User: The target is a cystatin domain-containing protein from Sander lucioperca: MYYVPATEEIQEICDQVKPQVEKKTGKYYVEFIANEYRRQYGADGINYLIKVHVAETDYIHVEVLQDLKEKVSLINVKEHQTKQSLIVPF

The starting binder is a nanobody: EVQLVESGGGLVQPGGSLTLSCAASGFTSPPNAMAWYRQAPGKKRELVAGISDSGSTHYMDSVKGRFTISRDNAKNSVYLQMNSLRAEDTAVYYCAAVYYYGADSKVYWGQGTLVTVSS

Predicted complex (target, then binder):
Amino acid sequence: MYYVPATEEIQEICDQVKPQVEKKTGKYYVEFIANEYRRQYGADGINYLIKVHVAETDYIHVEVLQDLKEKVSLINVKEHQTKQSLIVPF
Amino acid sequence: EVQLVESGGGLVQPGGSLTLSCAASGFTSPPNAMAWYRQAPGKKRELVAGISDSGSTHYMDSVKGRFTISRDNAKNSVYLQMNSLRAEDTAVYYCAAVYYYGADSKVYWGQGTLVTVSS
């Protein structure tokens, strides 16, 4: 109810966009483990919001679009999140 | 069923203030997040401010320091205090509520309230 655990499929999505996340934040992530997610279906494909564990107490939120051709692209990154931070599209 | 009704819009002079309200009905539980969006004629709808069920807030850059979002869970309501209004703030303002069920999310929209900032 409070969270939806990430699956292998969600981790694969995270792994595909990890280089784009690293370029955007200017950081290299040794740990990049999807923790929980939400999704929203739309006309352009599926929008995923994923909470990613990147260090001991540090989380980031990663927004990804999987388009109608199933191509995955990074939409946004929100740094400095916590385990308890709600994943919202704003 | 969930319904969102905005109020508080109107005509105001530049530099003036307005408070927008959004009353929600049909809730069995509070939304996971609530937000205000706006849409000016000929422009795309844009996020103005958001607030989570934990009270965390977010604002678009152009309204920071001028607008304040708040919520009252007892009344299932969200408010937007708008100060130091500018002509560029003229738009229809929409309330939104975000619910999660499983992995999916659902966004409910109000019908909008018009804010006009003009001399």

Which site are we looking at?

Advisor: It includes the target's strand from Tyr37 to Tyr41, nearby Leu49, the N-terminus and the C-terminal loop ending at Phe90. Numbering is sequential along each chain, without an antibody scheme. All structures and binding outcomes here are computed from modeled complexes, not measured. The starting nanobody, our first working design, has no reliable placement on the target.

User: What is the expected effect of M34L, in the binder's CDR1?

Advisor: Essentially none is expected. With either hydrophobic side chain the binder lacks a settled pose, so there are no contacts to compare. Met34 stays.

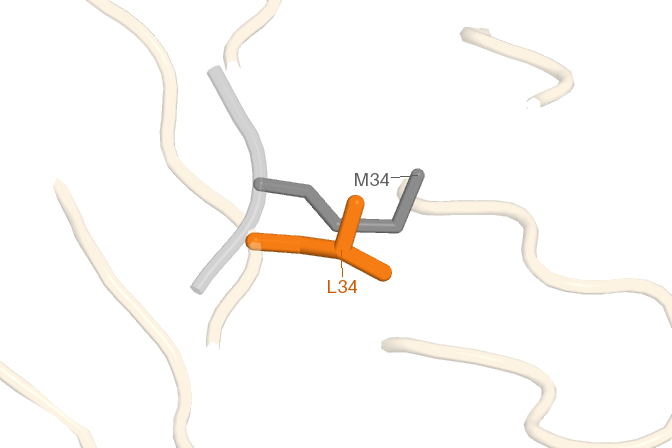
M34L, with no target residue near enough to draw; close-ups show the old side chain in gray, the new in orange and target residues in blue. The close-ups each come from a single predicted structure, whose polar contacts are dashed; a bond that most other predictions lack is treated as absent in the text.

User: Explain what S105L, in CDR3, does to binding.

Advisor: It greatly enhances predicted binding. The binder now takes a definite pose, with Leu105 against the target's Arg38, Gln40 and Pro89 and a main-chain hydrogen bond to target Arg39. Leucine probably covers the proline ring and the nonpolar stems of arginine and glutamine, which small, polar serine cannot do. This mutant becomes the working design.

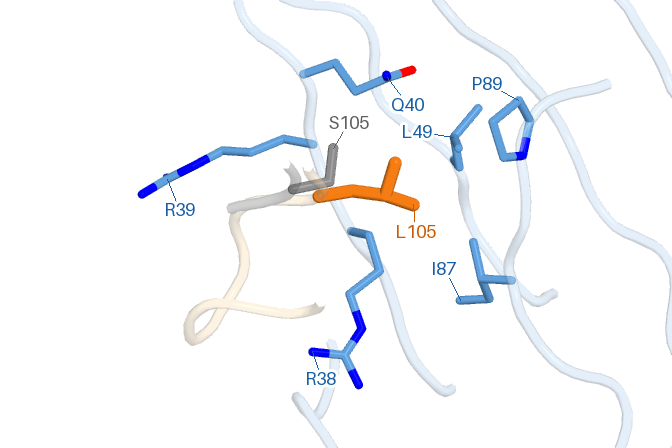
S105L beside target Arg38, Arg39, Gln40 and Pro89.

User: Would V107A, also in CDR3, likely compromise the hold on the target?

Advisor: Unlikely; the hold is predicted to tighten. Val107 rests against target Pro89, whereas alanine only grazes it, and the binder's framework Trp109 now meets that proline. The smaller side chain may make room for the two rings to pack. The replacement is kept.

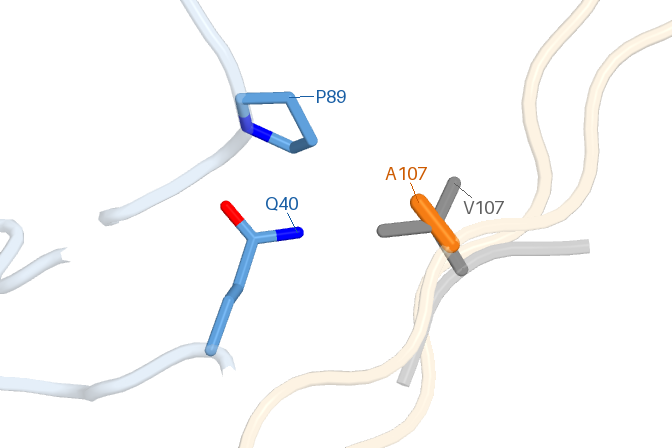
V107A with target Gln40 and Pro89.

User: What should I expect from V98I, near the start of CDR3?

Advisor: No real change in predicted binding. Isoleucine's extra carbon turns a glancing contact with target Val88 and Pro89 into fuller packing, but that brings no evident benefit. Val98 stays.

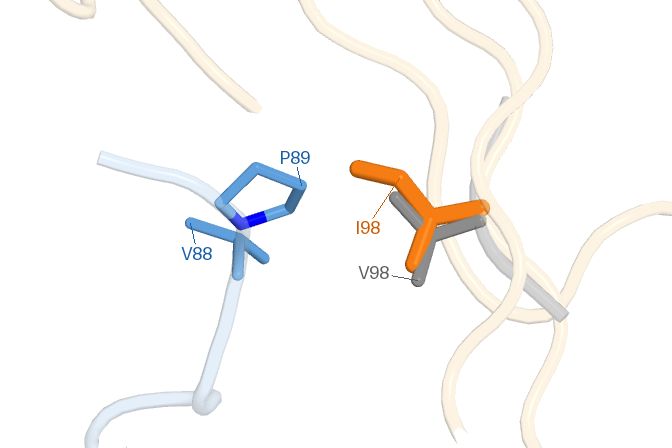
V98I with target Val88 and Pro89.

User: What does A103P do in CDR3?

Advisor: It leaves predicted binding about the same. Ala103 lies against target Tyr37 and shares a backbone hydrogen bond with target Arg39. Proline preserves both and adds packing on Arg39, so the loop appears to accept its rigid ring. The working design retains alanine.

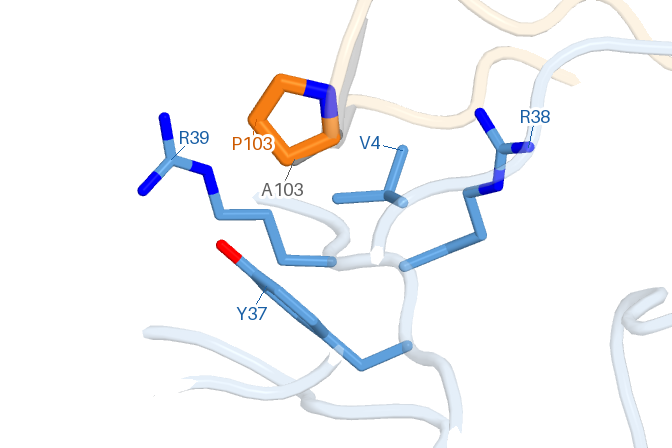
A103P near target Val4, Tyr37, Arg38 and Arg39.

User: Would G102I, L105A and A107M together in CDR3 loosen the hold?

Advisor: Yes, severely, according to the prediction. Gly102's backbone bond to target Arg38, Leu105's packing and Ala107's light touch on target Pro89 give way to a complex with no dependable pose. Shortening leucine could uncover its patch, and bulk at the other positions could crowd the loop, but the effects cannot be separated. None is kept.

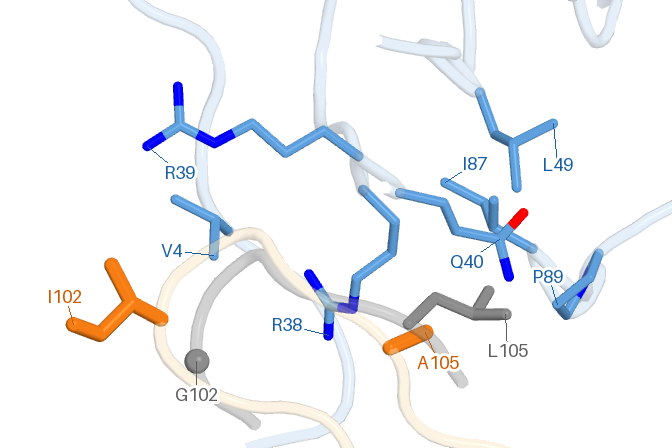
L105A and G102I with target Arg38, Arg39, Gln40 and Pro89.

User: What is the expected effect of S52K in CDR2 with Y100E and A103V in CDR3?

Advisor: Binding is expected to fall sharply. In the working design, Ser52 contacts target Leu86, Ala103 contacts target Tyr37, and Tyr100 lies on target Arg38 while bonding to the backbone of target Ile87. The mutant cannot be placed reliably and is dropped. Glutamate might seem a natural partner for arginine, but it lacks tyrosine's ring and hydroxyl. That is one possible cause among the three replacements.

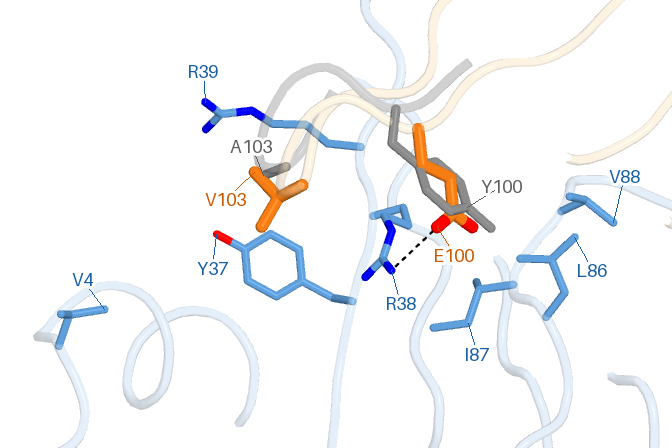
A103V and Y100E with target Tyr37, Arg38, Arg39 and Ile87.

User: Explain what the reversal L105S does now that Ala107 is present.

Advisor: It strongly impairs predicted binding. Serine keeps the main-chain bond to target Arg39 and adds another hydrogen bond to that backbone, but loses leucine's packing on target Arg38, Gln40 and Pro89. Elsewhere, binder Tyr37 meets target Phe90 and binder Ser52 leaves target Leu86. The added bond apparently cannot make up for the lost nonpolar contact, so Leu105 stays.

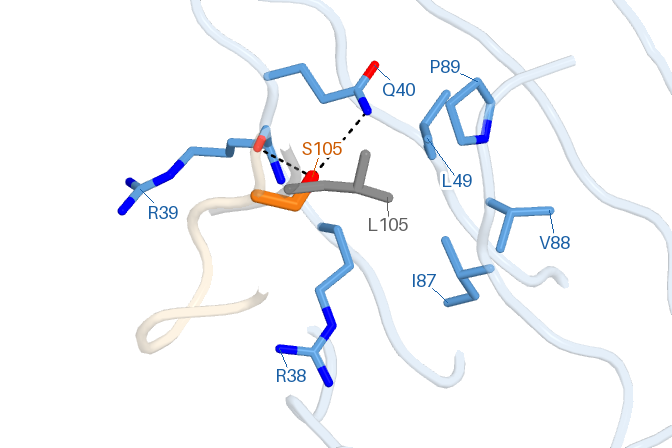
L105S among target Arg38, Arg39, Gln40 and Pro89.

User: Would L105R compromise the hold?

Advisor: Yes, the predicted hold is far weaker. Leucine's well-defined contacts are replaced by an uncertain pose. Arginine has length to offer, but would probably put a positive charge beside target Arg38, on a patch that suits hydrocarbon. It is not adopted.

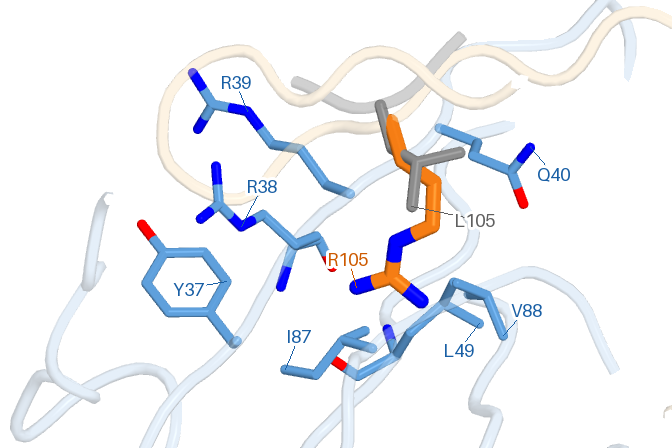
L105R laid onto the working design's pose, with target Arg38, Arg39, Gln40 and Leu49.

User: What should I expect from S54G and S56I in CDR2, combined with L105M?

Advisor: About the same predicted binding. Position 54 makes no lasting target contact either way, while Ile56 newly brushes target Gln84 and Leu86. Met105 preserves leucine's contacts and also reaches target Leu49 and Val88, suggesting that a flexible hydrophobic chain is a workable substitute. The working design is unchanged.

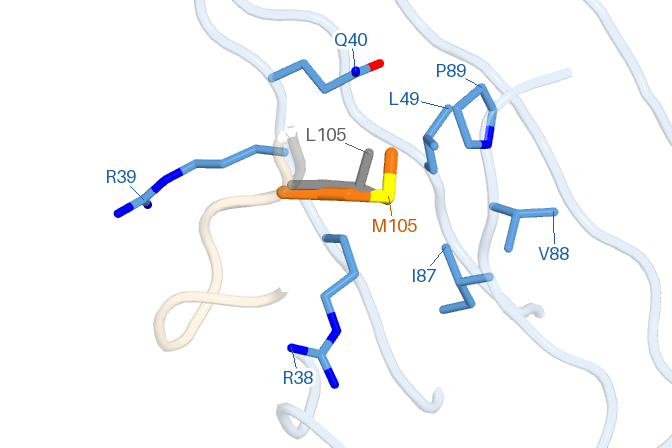
L105M with target Arg38, Gln40, Leu49, Val88 and Pro89.

User: What does A103Q do to binding?

Advisor: It leaves modeled binding essentially unchanged. Glutamine keeps alanine's contact with target Tyr37 and its backbone bond to target Arg39, although binder Gly102 loses its bond to target Arg38. Position 103 seems to contribute mainly through its backbone. The replacement is not carried forward.

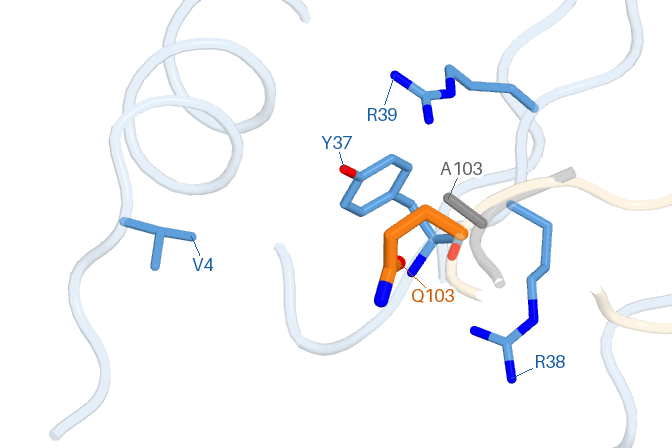
A103Q near target Tyr37, Arg38 and Arg39.

User: Would I51H in CDR2, with V98W and L105V, weaken the hold?

Advisor: Yes, a weaker hold is predicted. The pose shifts toward target Phe90, which now meets binder Ala33, Leu47, His58 and Trp98. Trp98 also presses on target Pro89, and position 51 trades a faint contact with target Leu86 for one with Phe90.

Val105 stays on the target strand but no longer reaches Pro89. Binder Tyr37 loses its packing and hydrogen bond to that proline, and binder Ser52 leaves Leu86. The new contacts seem not to repay these losses, though no single replacement can be blamed. The mutant is set aside.

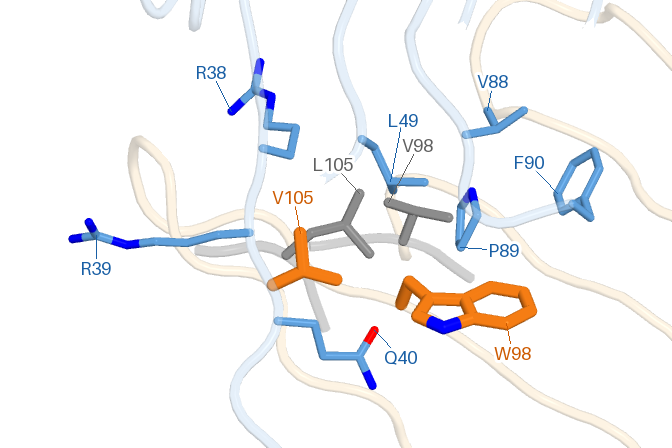
L105V and V98W with target Arg38, Gln40, Pro89 and Phe90.

User: What is the expected effect of Y100V, A103T and L105F?

Advisor: Binding is expected to diminish greatly. The original three residues all engage the target's Tyr37 to Gln40 stretch, and the mutant has no trustworthy pose. Valine lacks Tyr100's reach and hydroxyl, and phenylalanine may be too rigid for leucine's niche, but neither explanation is tested alone. The working design stands.

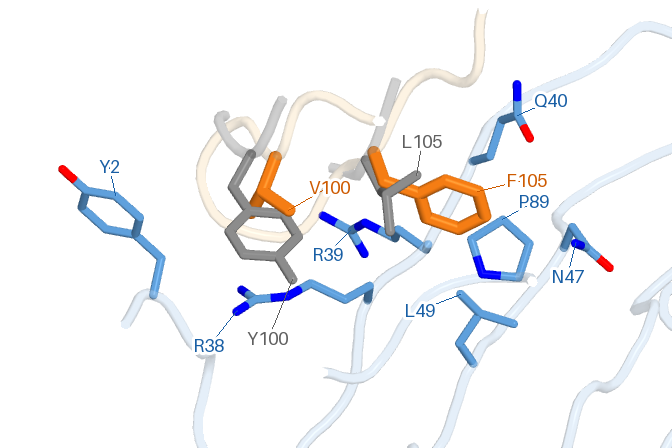
L105F and Y100V with target Tyr2, Arg38, Gln40 and Pro89.

User: Explain what A33V in CDR1, H58Q in CDR2 and A103P do together.

Advisor: They enhance predicted binding. Val33 fits against target Leu86 and Val88, which alanine only skims. His58 hardly reaches target Gln81, whereas Gln58 hydrogen-bonds to it and to the Leu86 backbone, and lies against target Ser85. Pro103 again adds contact with target Arg39, while binder Ser52 loses Leu86.

Since A103P alone makes little difference, the gain plausibly comes from a closer fit to the C-terminal loop, though the shares of Val33 and Gln58 are unknown. All three enter the working design.

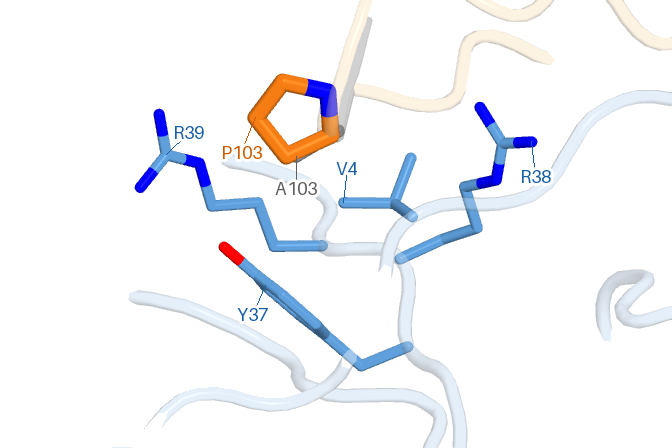
A103P beside target Val4, Tyr37, Arg38 and Arg39.

User: Would S29F in CDR1, with S56L and V98I, compromise this design's hold?

Advisor: Unlikely; the predicted hold stays about the same. Position 29 has no stable target contact before or after. Leu56 firms up a light contact with target Leu86, and Ile98 does likewise with target Val88 and Pro89, but binder Gln58 loses its bond to target Gln81. Gains and losses may cancel, and none of the three is retained.

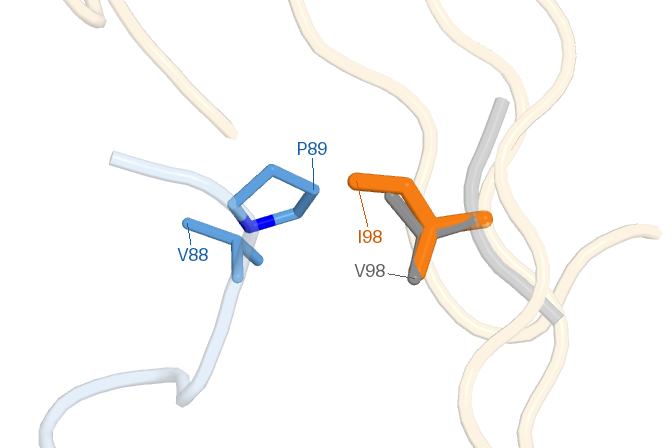
V98I beside target Val88 and Pro89.

User: What should I expect from S29F alone?

Advisor: No appreciable effect is expected. Neither serine nor phenylalanine engages the target consistently, so the ring presumably has nothing there to cover. Ser29 stays.

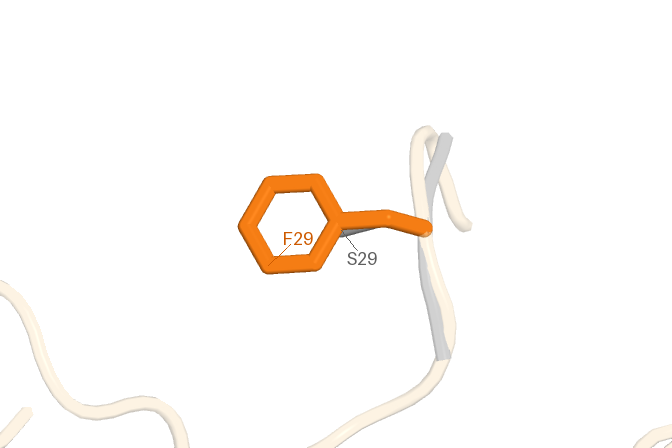
S29F, with no target residue close enough to show.

User: And what does S56L do alone?

Advisor: It leaves predicted binding much as it is. Serine grazes target Leu86, and leucine only skims Leu86 and target Gln84, which suggests a position on the rim of the interface. Ser56 stays.

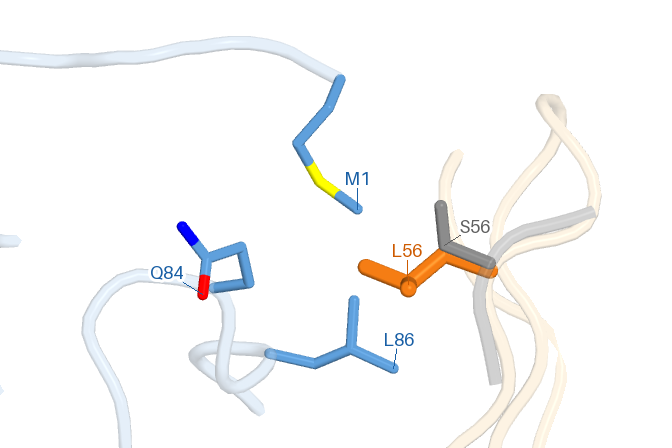
S56L near target Met1, Gln84 and Leu86.

User: Which design comes out best overall?

Advisor: The one carrying A33V, H58Q, A103P, S105L and V107A. It has a confidently modeled interface and is predicted to bind far better than the start.

Its sequence is: EVQLVESGGGLVQPGGSLTLSCAASGFTSPPNVMAWYRQAPGKKRELVAGISDSGSTQYMDSVKGRFTISRDNAKNSVYLQMNSLRAEDTAVYYCAAVYYYGPDLKAYWGQGTLVTVSS

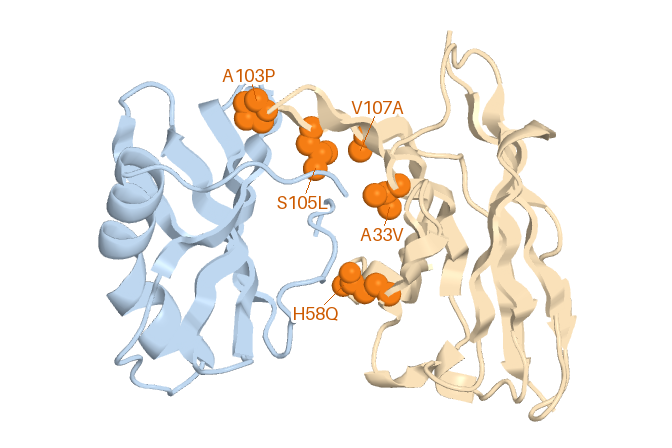
The whole final complex, with the target in pale blue, the binder in pale orange and side chains that differ from the start as orange spheres.

User: What does this target want from a binder?

Advisor: The predictions favor a CDR3 that runs along the target strand, with binder positions 102, 103 and 105 bonding through their backbones to target Arg38 and Arg39. The clearest preference is a nonpolar side chain at 105 that reaches target Pro89: leucine, or probably methionine. Position 103 accepts alanine, proline or glutamine. Binder Tyr100 contacts target Tyr2, Arg38 and Ile87, binder Asp104 forms a salt bridge with target Arg39, and binder Asp53 bonds to target Tyr2, though none of these three is tested alone.

On the target's C-terminal loop, the models favor a compact hydrophobic residue at binder position 33, a hydrogen-bonding amide at 58 and a small residue at 107. The binder's framework helps too, with Tyr37 and Trp109 on target Pro89 and Leu47 on target Val88.

They argue against serine or arginine at 105 and, less certainly, against combinations that remove Tyr100 or Gly102 or shift the binder toward target Phe90. Extra hydrophobic bulk at binder positions 29, 56 or 98 brings no predicted gain.